# Shaping a nanobody against a 2Fe-2S ferredoxin-type protein

Target, a 2Fe-2S ferredoxin-type domain-containing protein (possibly one domain of it): MTDIRRADVLDPEAPDTADPRIVVIDRDGEHHRLDWEPDQSLMEVLRDNGLPILASCGGTASCATCHVFLDPQVTAELGERSEDEQELLEETESFDTARSRLSCQVERSTALDGITVTLAPEE

Starting nanobody: EVQLVESGGGLVQAGGSLRLSCAASGFTVSTYPMYWYRQAPGKEREWVAAIYLNDTTSYADSVKGRFTISRDNSKNTVYLQMNSLKPEDTAVYYCNVDALDYSGRLRDYWGQGTQVTVSS

Predicted starting complex, target first:
Amino acid sequence: MTDIRRADVLDPEAPDTADPRIVVIDRDGEHHRLDWEPDQSLMEVLRDNGLPILASCGGTASCATCHVFLDPQVTAELGERSEDEQELLEETESFDTARSRLSCQVERSTALDGITVTLAPEE
Amino acid sequence: EVQLVESGGGLVQAGGSLRLSCAASGFTVSTYPMYWYRQAPGKEREWVAAIYLNDTTSYADSVKGRFTISRDNSKNTVYLQMNSLKPEDTAVYYCNVDALDYSGRLRDYWGQGTQVTVSS
């Protein structure tokens, strides 16, 4: 019974940094501050906020259309990419071993609070 | 249009310090995450440090506590202060940003690099 979005029940006197927010830099260089709900993958946050994440495979790690760049320290803390994710990412021109993830494979965690996410170039 | 120019590299003895600079043009350093990477001979390029829009910083484990990334928005410049240098820090150091090119598309930009050599 936790379907109510966190934003719907926010204490109006909570500090500005109390909410789990991320900053997304889109392919046009625009900055977006987005709330990340506990039950959303990173891909779902991006898509549900109208960002141009194609997610052709529906989040099953069968394509690389949800490719994003994350902080390298955070990326290391999330653990190894699966073999499927790694193979898909390695085929992209923009693959960066330190930063690249498929956003559909990234679930919300405290390690991701306040991070900056950059959408990878469309390929 | 976007250019990154690193400087400050050189030869230093182990235990010494250097400060690298990355002078940016074509964009404002405070509006994009900025990174330092390095590449030693025969090795893949590896990430060293990052600084974000809110001045949050992060570091590779191998340099944490010894290196500090910072920026000076008035000079549009990012720095890497390197202390307690070790021979394994020997590498070409690159500054990196994903910023808009002249056509309005986000692109990955790298400087030409600056050599750091740490002698034992």

The site on the target included strand residues Ile25, His31, Arg33, Phe69, Thr116 and Thr118, helical Pro72 and Gln73, and loop residues such as Arg27, Asp71, Arg99 and Pro121. All three of the nanobody's binding loops (CDR1, CDR2 and CDR3) reached it, as did framework Tyr37 and Trp47. Each chain is numbered sequentially, without an antibody numbering scheme, and substitutions always refer to the binder. Every structure and outcome described here was computed, and none was measured.

## CDR2 and its neighbours

Trial 1 introduced p.Tyr52Phe, p.Asn54Glu and p.Thr57Ile, and ranked higher than the starting design. Phe52 gave up tyrosine's hydrogen bond to target Asp71 but still lay against that residue and Thr116. Glu54 formed a salt bridge with target Arg33, where asparagine had made no lasting contact, while position 57 stayed clear of the target. The new charge pair was a plausible source of the gain, though it was not tested alone. All three substitutions were carried forward.

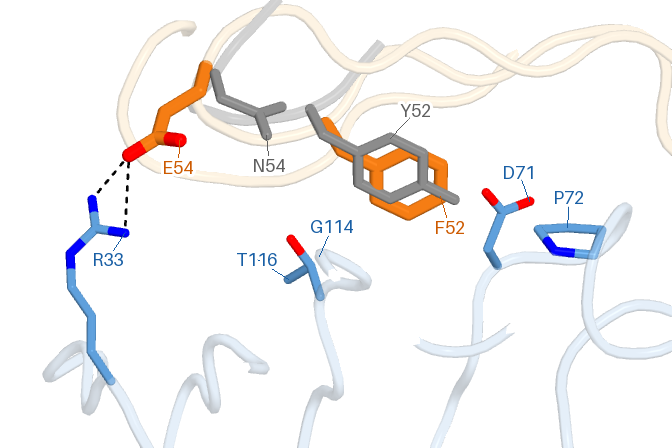
The p.Tyr52Phe and p.Asn54Glu sites near target Arg33, Asp71 and Thr116, with old side chains gray, new ones orange and target residues blue. Dashes in these pictures mark polar contacts in a single prediction; the discussion ignores those that don't recur across predictions.

Trial 2 combined p.Tyr35Phe, p.Leu53Ser and p.Tyr59Asn, and scored far below the best design so far. Binder Tyr35 had rested on target Pro72 and Arg99, hydrogen-bonding to the latter, and binder Leu53 had covered target His31. Losing a hydroxyl and a nonpolar contact together may have been costly, but the variant had no reliable docked structure to inspect.

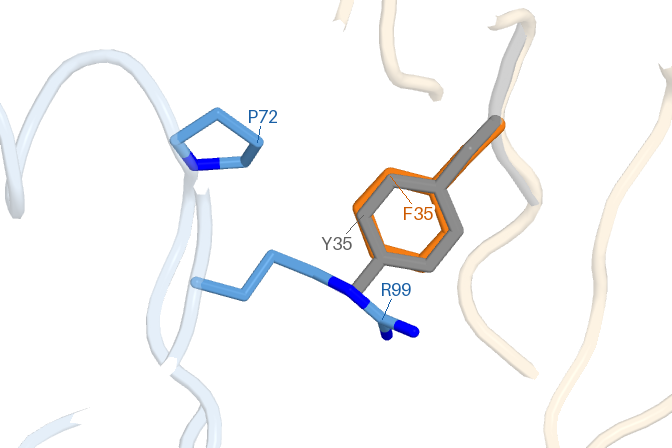
The p.Tyr35Phe substitution beside target Pro72 and Arg99.

In trial 3, p.Thr31Tyr, p.Phe52Arg and p.Tyr59Thr made a much poorer predicted binder, whose placement was uncertain. Binder residues 31 and 59 had hydrogen-bonded through their backbones to target His31 and Gln73, so the side-chain effects there were unclear. Arginine at 52 might have paired with target Asp71, but no benefit was evident in this combination.

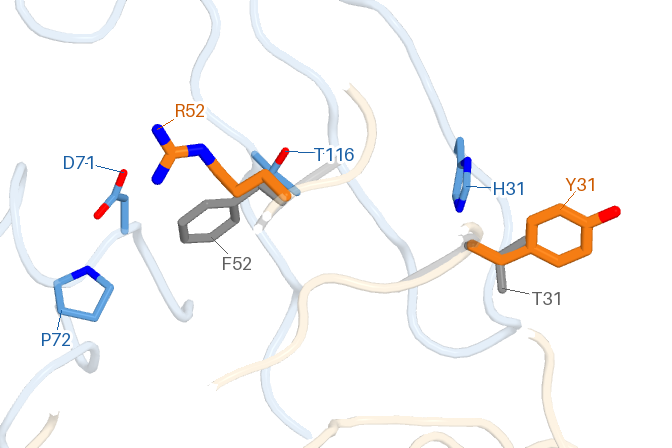
The p.Phe52Arg and p.Thr31Tyr sites near target His31, Asp71 and Thr116, with the variant overlaid on the earlier pose.

With p.Tyr35Trp, p.Ser58Thr and p.Tyr59Ser, trial 4 came out far behind in the prediction. Binder Ser58 had hydrogen-bonded to target Asp71 and touched Gln73. Threonine kept the hydroxyl but added a methyl, while tryptophan enlarged the ring facing target Pro72. Crowding was possible, although no dependable model emerged to show it.

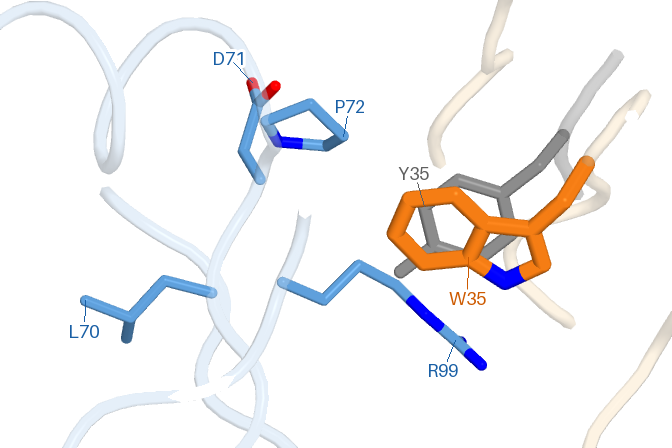
The p.Tyr35Trp substitution with target Leu70, Asp71, Pro72 and Arg99.

Trial 5 brought p.Tyr35Leu, p.Phe52Ile and p.Asn96Asp, which together were expected to hurt greatly. Two binder rings, one on target Pro72 and Arg99 and the other on Asp71 and Thr116, became branched chains that may have fitted less well. Binder Asn96 had only grazed target Arg99, and placing a complementary charge there did not secure a convincing complex.

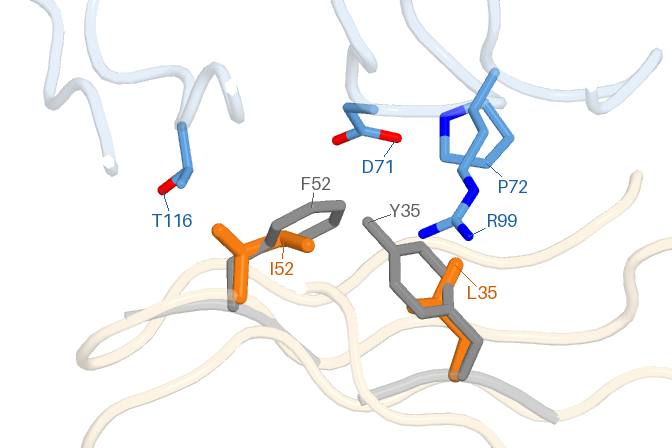
The p.Phe52Ile and p.Tyr35Leu sites near target Asp71, Pro72, Arg99 and Thr116, superimposed on the earlier pose.

## CDR1 and CDR3 along the strands and loops

Trial 6, with p.Pro33Lys, p.Tyr59Pro and p.Gly104Leu, ranked far lower and could not be docked with confidence. Lysine put a charge where binder Pro33 had met nonpolar target Ile25. Proline at 59 removed a backbone NH at the position bonded to target Gln73, and leucine added bulk where glycine had skimmed target Arg27 and Asp28. Any of these could have mattered.

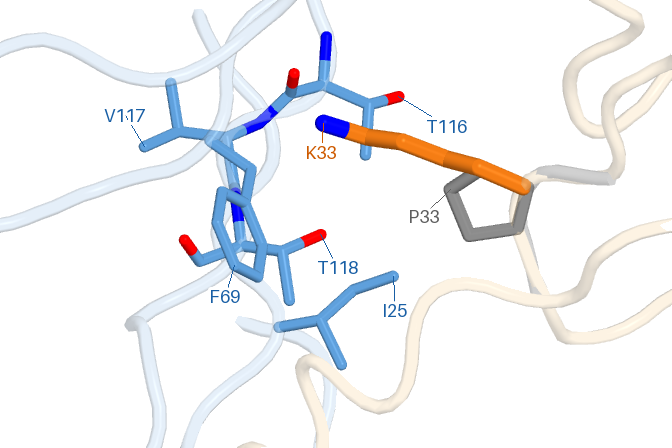
The p.Pro33Lys substitution near target Ile25, Phe69 and Thr118, laid over the earlier pose.

The substitutions of trial 7, p.Ser58Gly, p.Asp98Ser and p.Leu100Thr, gave a far poorer predicted binder. They removed the hydroxyl bonded to target Asp71 and a carboxylate paired with target Arg99, and shortened the side chain lying across target Asp28 and Gly29. These combined losses perhaps explained why no orientation was well supported.

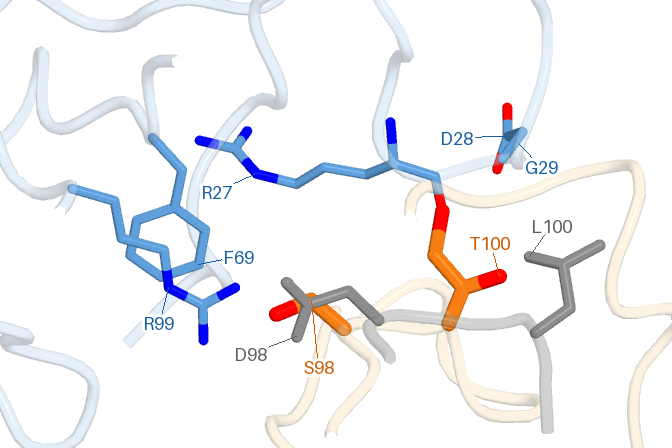
The p.Leu100Thr and p.Asp98Ser sites with target Asp28, Gly29, Phe69 and Arg99.

Trial 8 joined p.Pro33Leu, p.Tyr35Phe and p.Gly104Arg, and scored far below the best design so far, again without a trustworthy complex. Leucine suited target Ile25 chemically, but lacked proline's compactness and rigidity. Position 35 lost its hydroxyl, and arginine could have met either attraction from target Asp28 or repulsion from Arg27. The cause remained unresolved.

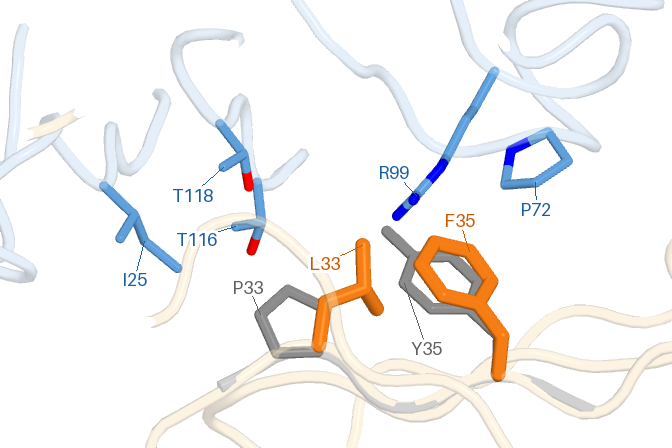
The p.Pro33Leu and p.Tyr35Phe sites near target Ile25, Pro72 and Arg99, placed on the earlier pose.

In trial 9, p.Leu53Phe, p.Ser58Arg and p.Asp98Ser came out far behind. Larger side chains now occupied the binder positions facing target His31 and Asp71, and one salt bridge to target Arg99 was no longer possible. Poor fit was a reasonable guess, but the docking was too uncertain to confirm it.

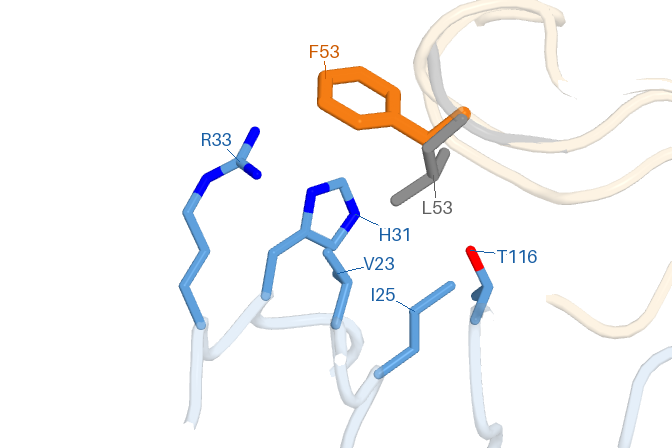
The p.Leu53Phe substitution near target Val23, His31 and Arg33, overlaid on the earlier pose.

## Position 52 and the contacts around it

Trial 10 made p.Thr31Asn, p.Phe52Asn and p.Arg105Tyr, and ranked much lower, with no credible placement. A small amide replaced the ring against target Asp71 and Thr116, and tyrosine could not keep binder Arg105's salt bridge to target Glu122. The share of each substitution could not be separated.

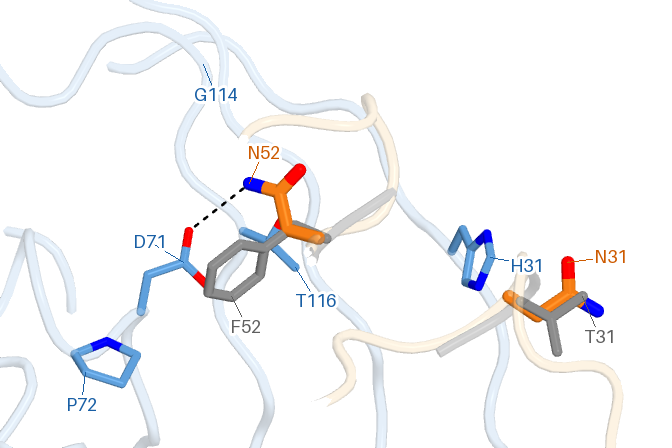
The p.Phe52Asn and p.Thr31Asn sites with target His31, Asp71 and Thr116.

For trial 11, p.Thr31Val, p.Phe52Leu and p.Leu100Val were expected to hurt. Binder Val31 kept the backbone bond to target His31, but Leu52 no longer reached target Thr116, and Val100 touched target Asp28 without Gly29. Elsewhere, binder Tyr37 took over from Tyr35 in bonding to target Arg99, Leu53 gained target Val23, and Tyr59 lost its bond to target Gln73. The smaller side chains seemed to cover the site less fully.

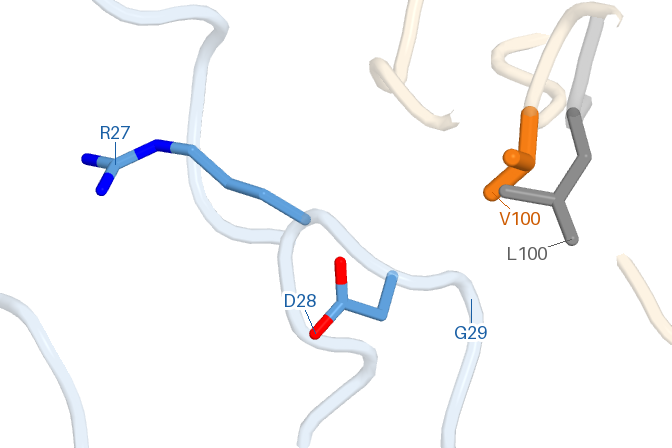
The p.Leu100Val substitution beside target Arg27, Asp28 and Gly29.

Trial 12, carrying p.Phe52Arg, p.Glu54Phe and p.Asp98Ile, scored far below the best design so far, which was still that of trial 1. The binder lost carboxylates paired with target Arg33 and Arg99 while gaining a positive charge. This shift may have suited those arginines badly, though no reliable structure showed it.

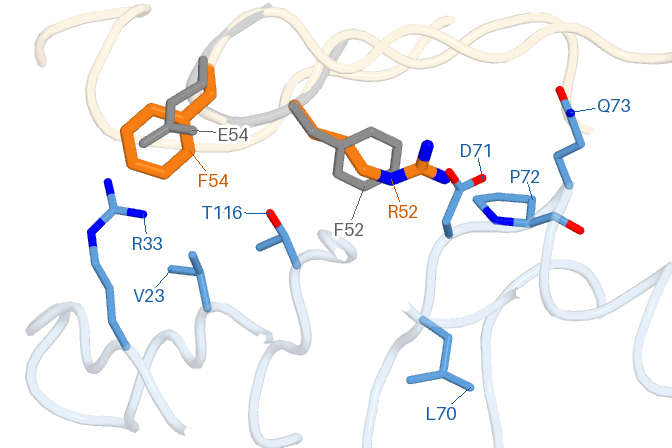
The p.Phe52Arg and p.Glu54Phe sites near target Arg33, Asp71 and Thr116, superimposed on the earlier pose.

## CDR3 near target Phe69 and Arg99

Trial 13 combined p.Pro33Ser, p.Phe52Asn and p.Asp108Val, and came out ahead in the prediction. Binder Val108 exchanged a salt bridge to target Arg99 for nonpolar contact with target Phe69 and Pro121. Ser33 and Asn52 made no persistent contacts, and the hydrogen bonds from binder Thr31 and Tyr35 disappeared, although Arg105 gained a salt bridge to target Asp28. The new hydrophobic contact may have outweighed the losses, and evidently a ring at 52 was not indispensable. All three substitutions were kept.

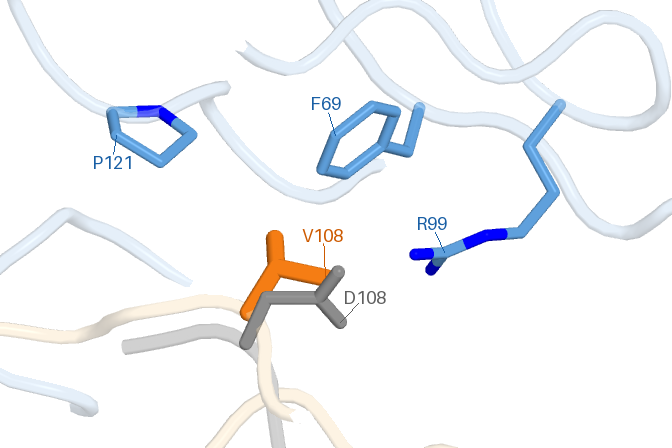
The p.Asp108Val substitution with target Phe69, Arg99 and Pro121.

Built on that design, trial 14 introduced p.Leu53His, p.Leu100Lys and p.Val108His, and was a far poorer predicted binder. Polar or charged groups replaced the nonpolar side chains against target His31, Asp28, and the Phe69 and Pro121 patch. Lost hydrophobic packing was a likely reason, but the complex could not be modelled with confidence.

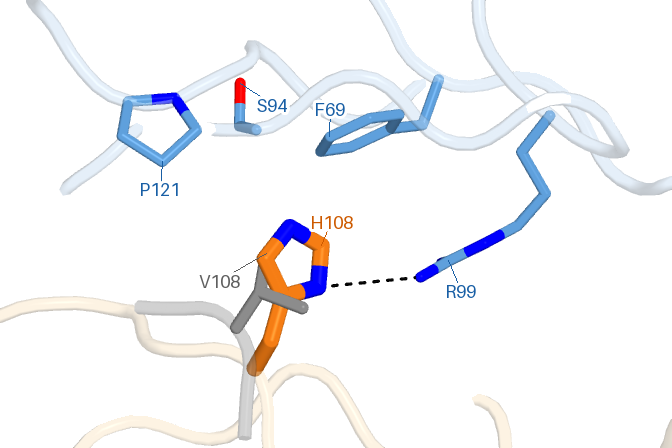
The p.Val108His substitution near target Phe69, Arg99 and Pro121.

Trial 15 applied p.Ser33Pro, p.Asn52Phe and p.Asp98Leu to the trial 13 design, and ranked higher. The two reversions restored packing on target Ile25, Asp71 and Thr116, and binder Thr31 regained its backbone bond. Binder Leu98 gave up the salt bridge to target Arg99 and settled against Phe69, Thr118 and Pro121, while Val108 lost contact with Phe69. All three substitutions were retained. The result differed from trial 1 only at 98 and 108, so that pair together accounted for the predicted gain between the two designs.

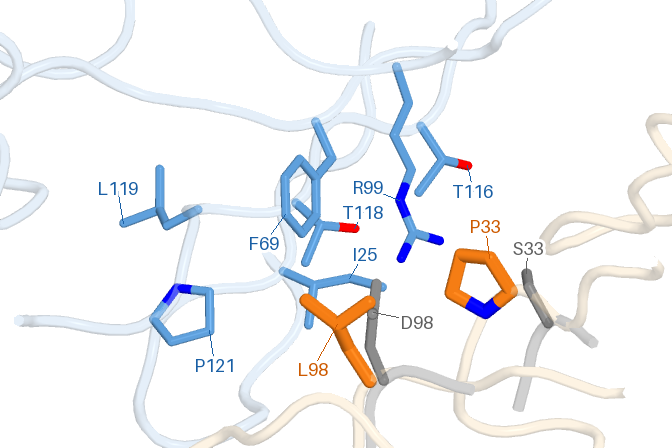
The p.Asp98Leu and p.Ser33Pro sites with target Ile25, Phe69, Thr118 and Pro121.

## The resulting interface

Trial 15 gave the best design overall, with a confidently predicted interface, and it ranked far above the start. Its net substitutions were p.Tyr52Phe, p.Asn54Glu, p.Thr57Ile, p.Asp98Leu and p.Asp108Val.

Final nanobody: EVQLVESGGGLVQAGGSLRLSCAASGFTVSTYPMYWYRQAPGKEREWVAAIFLEDTISYADSVKGRFTISRDNSKNTVYLQMNSLKPEDTAVYYCNVLALDYSGRLRVYWGQGTQVTVSS

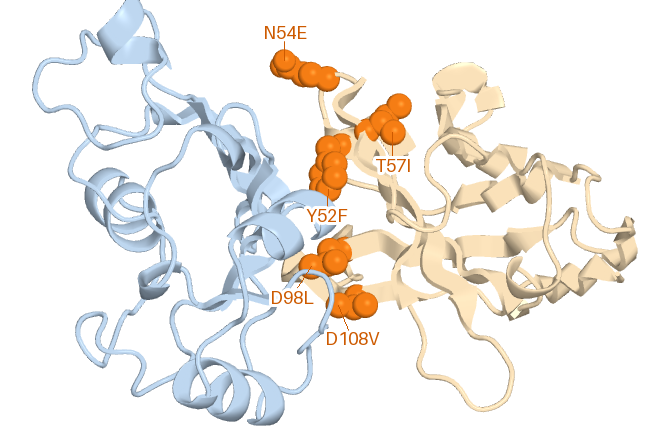
The final complex, with the target pale blue, the binder pale orange and side chains that differ from the start as orange spheres.

The predictions favored nonpolar side chains at binder 98 and 108, with Leu98 covering target Phe69, Thr118 and Pro121, over aspartates paired with target Arg99. That arginine still had neutral hydrogen-bond partners in binder Tyr37 and Asn96. Removing Asp98 was not sufficient in itself, since serine and isoleucine there appeared only in low-ranking combinations.

Elsewhere, the best predicted interface placed binder Tyr32 and Pro33 on target Ile25, Tyr35 and Trp47 on target Pro72, Phe52 and Leu53 around target Thr116, and Leu100 across target Asp28 and Gly29. It paired binder Glu54 with target Arg33, Arg105 with target Glu122, and the small Ser58 hydroxyl with target Asp71. Binder residues 31, 59 and 106 added backbone hydrogen bonds.

The predictions argued against replacing binder Tyr35, Leu53, Ser58, Tyr59 or Leu100, and against positive charge at 33 or 52. Because substitutions always came in groups, these cautions applied to the combinations tried and remained tentative for any single position.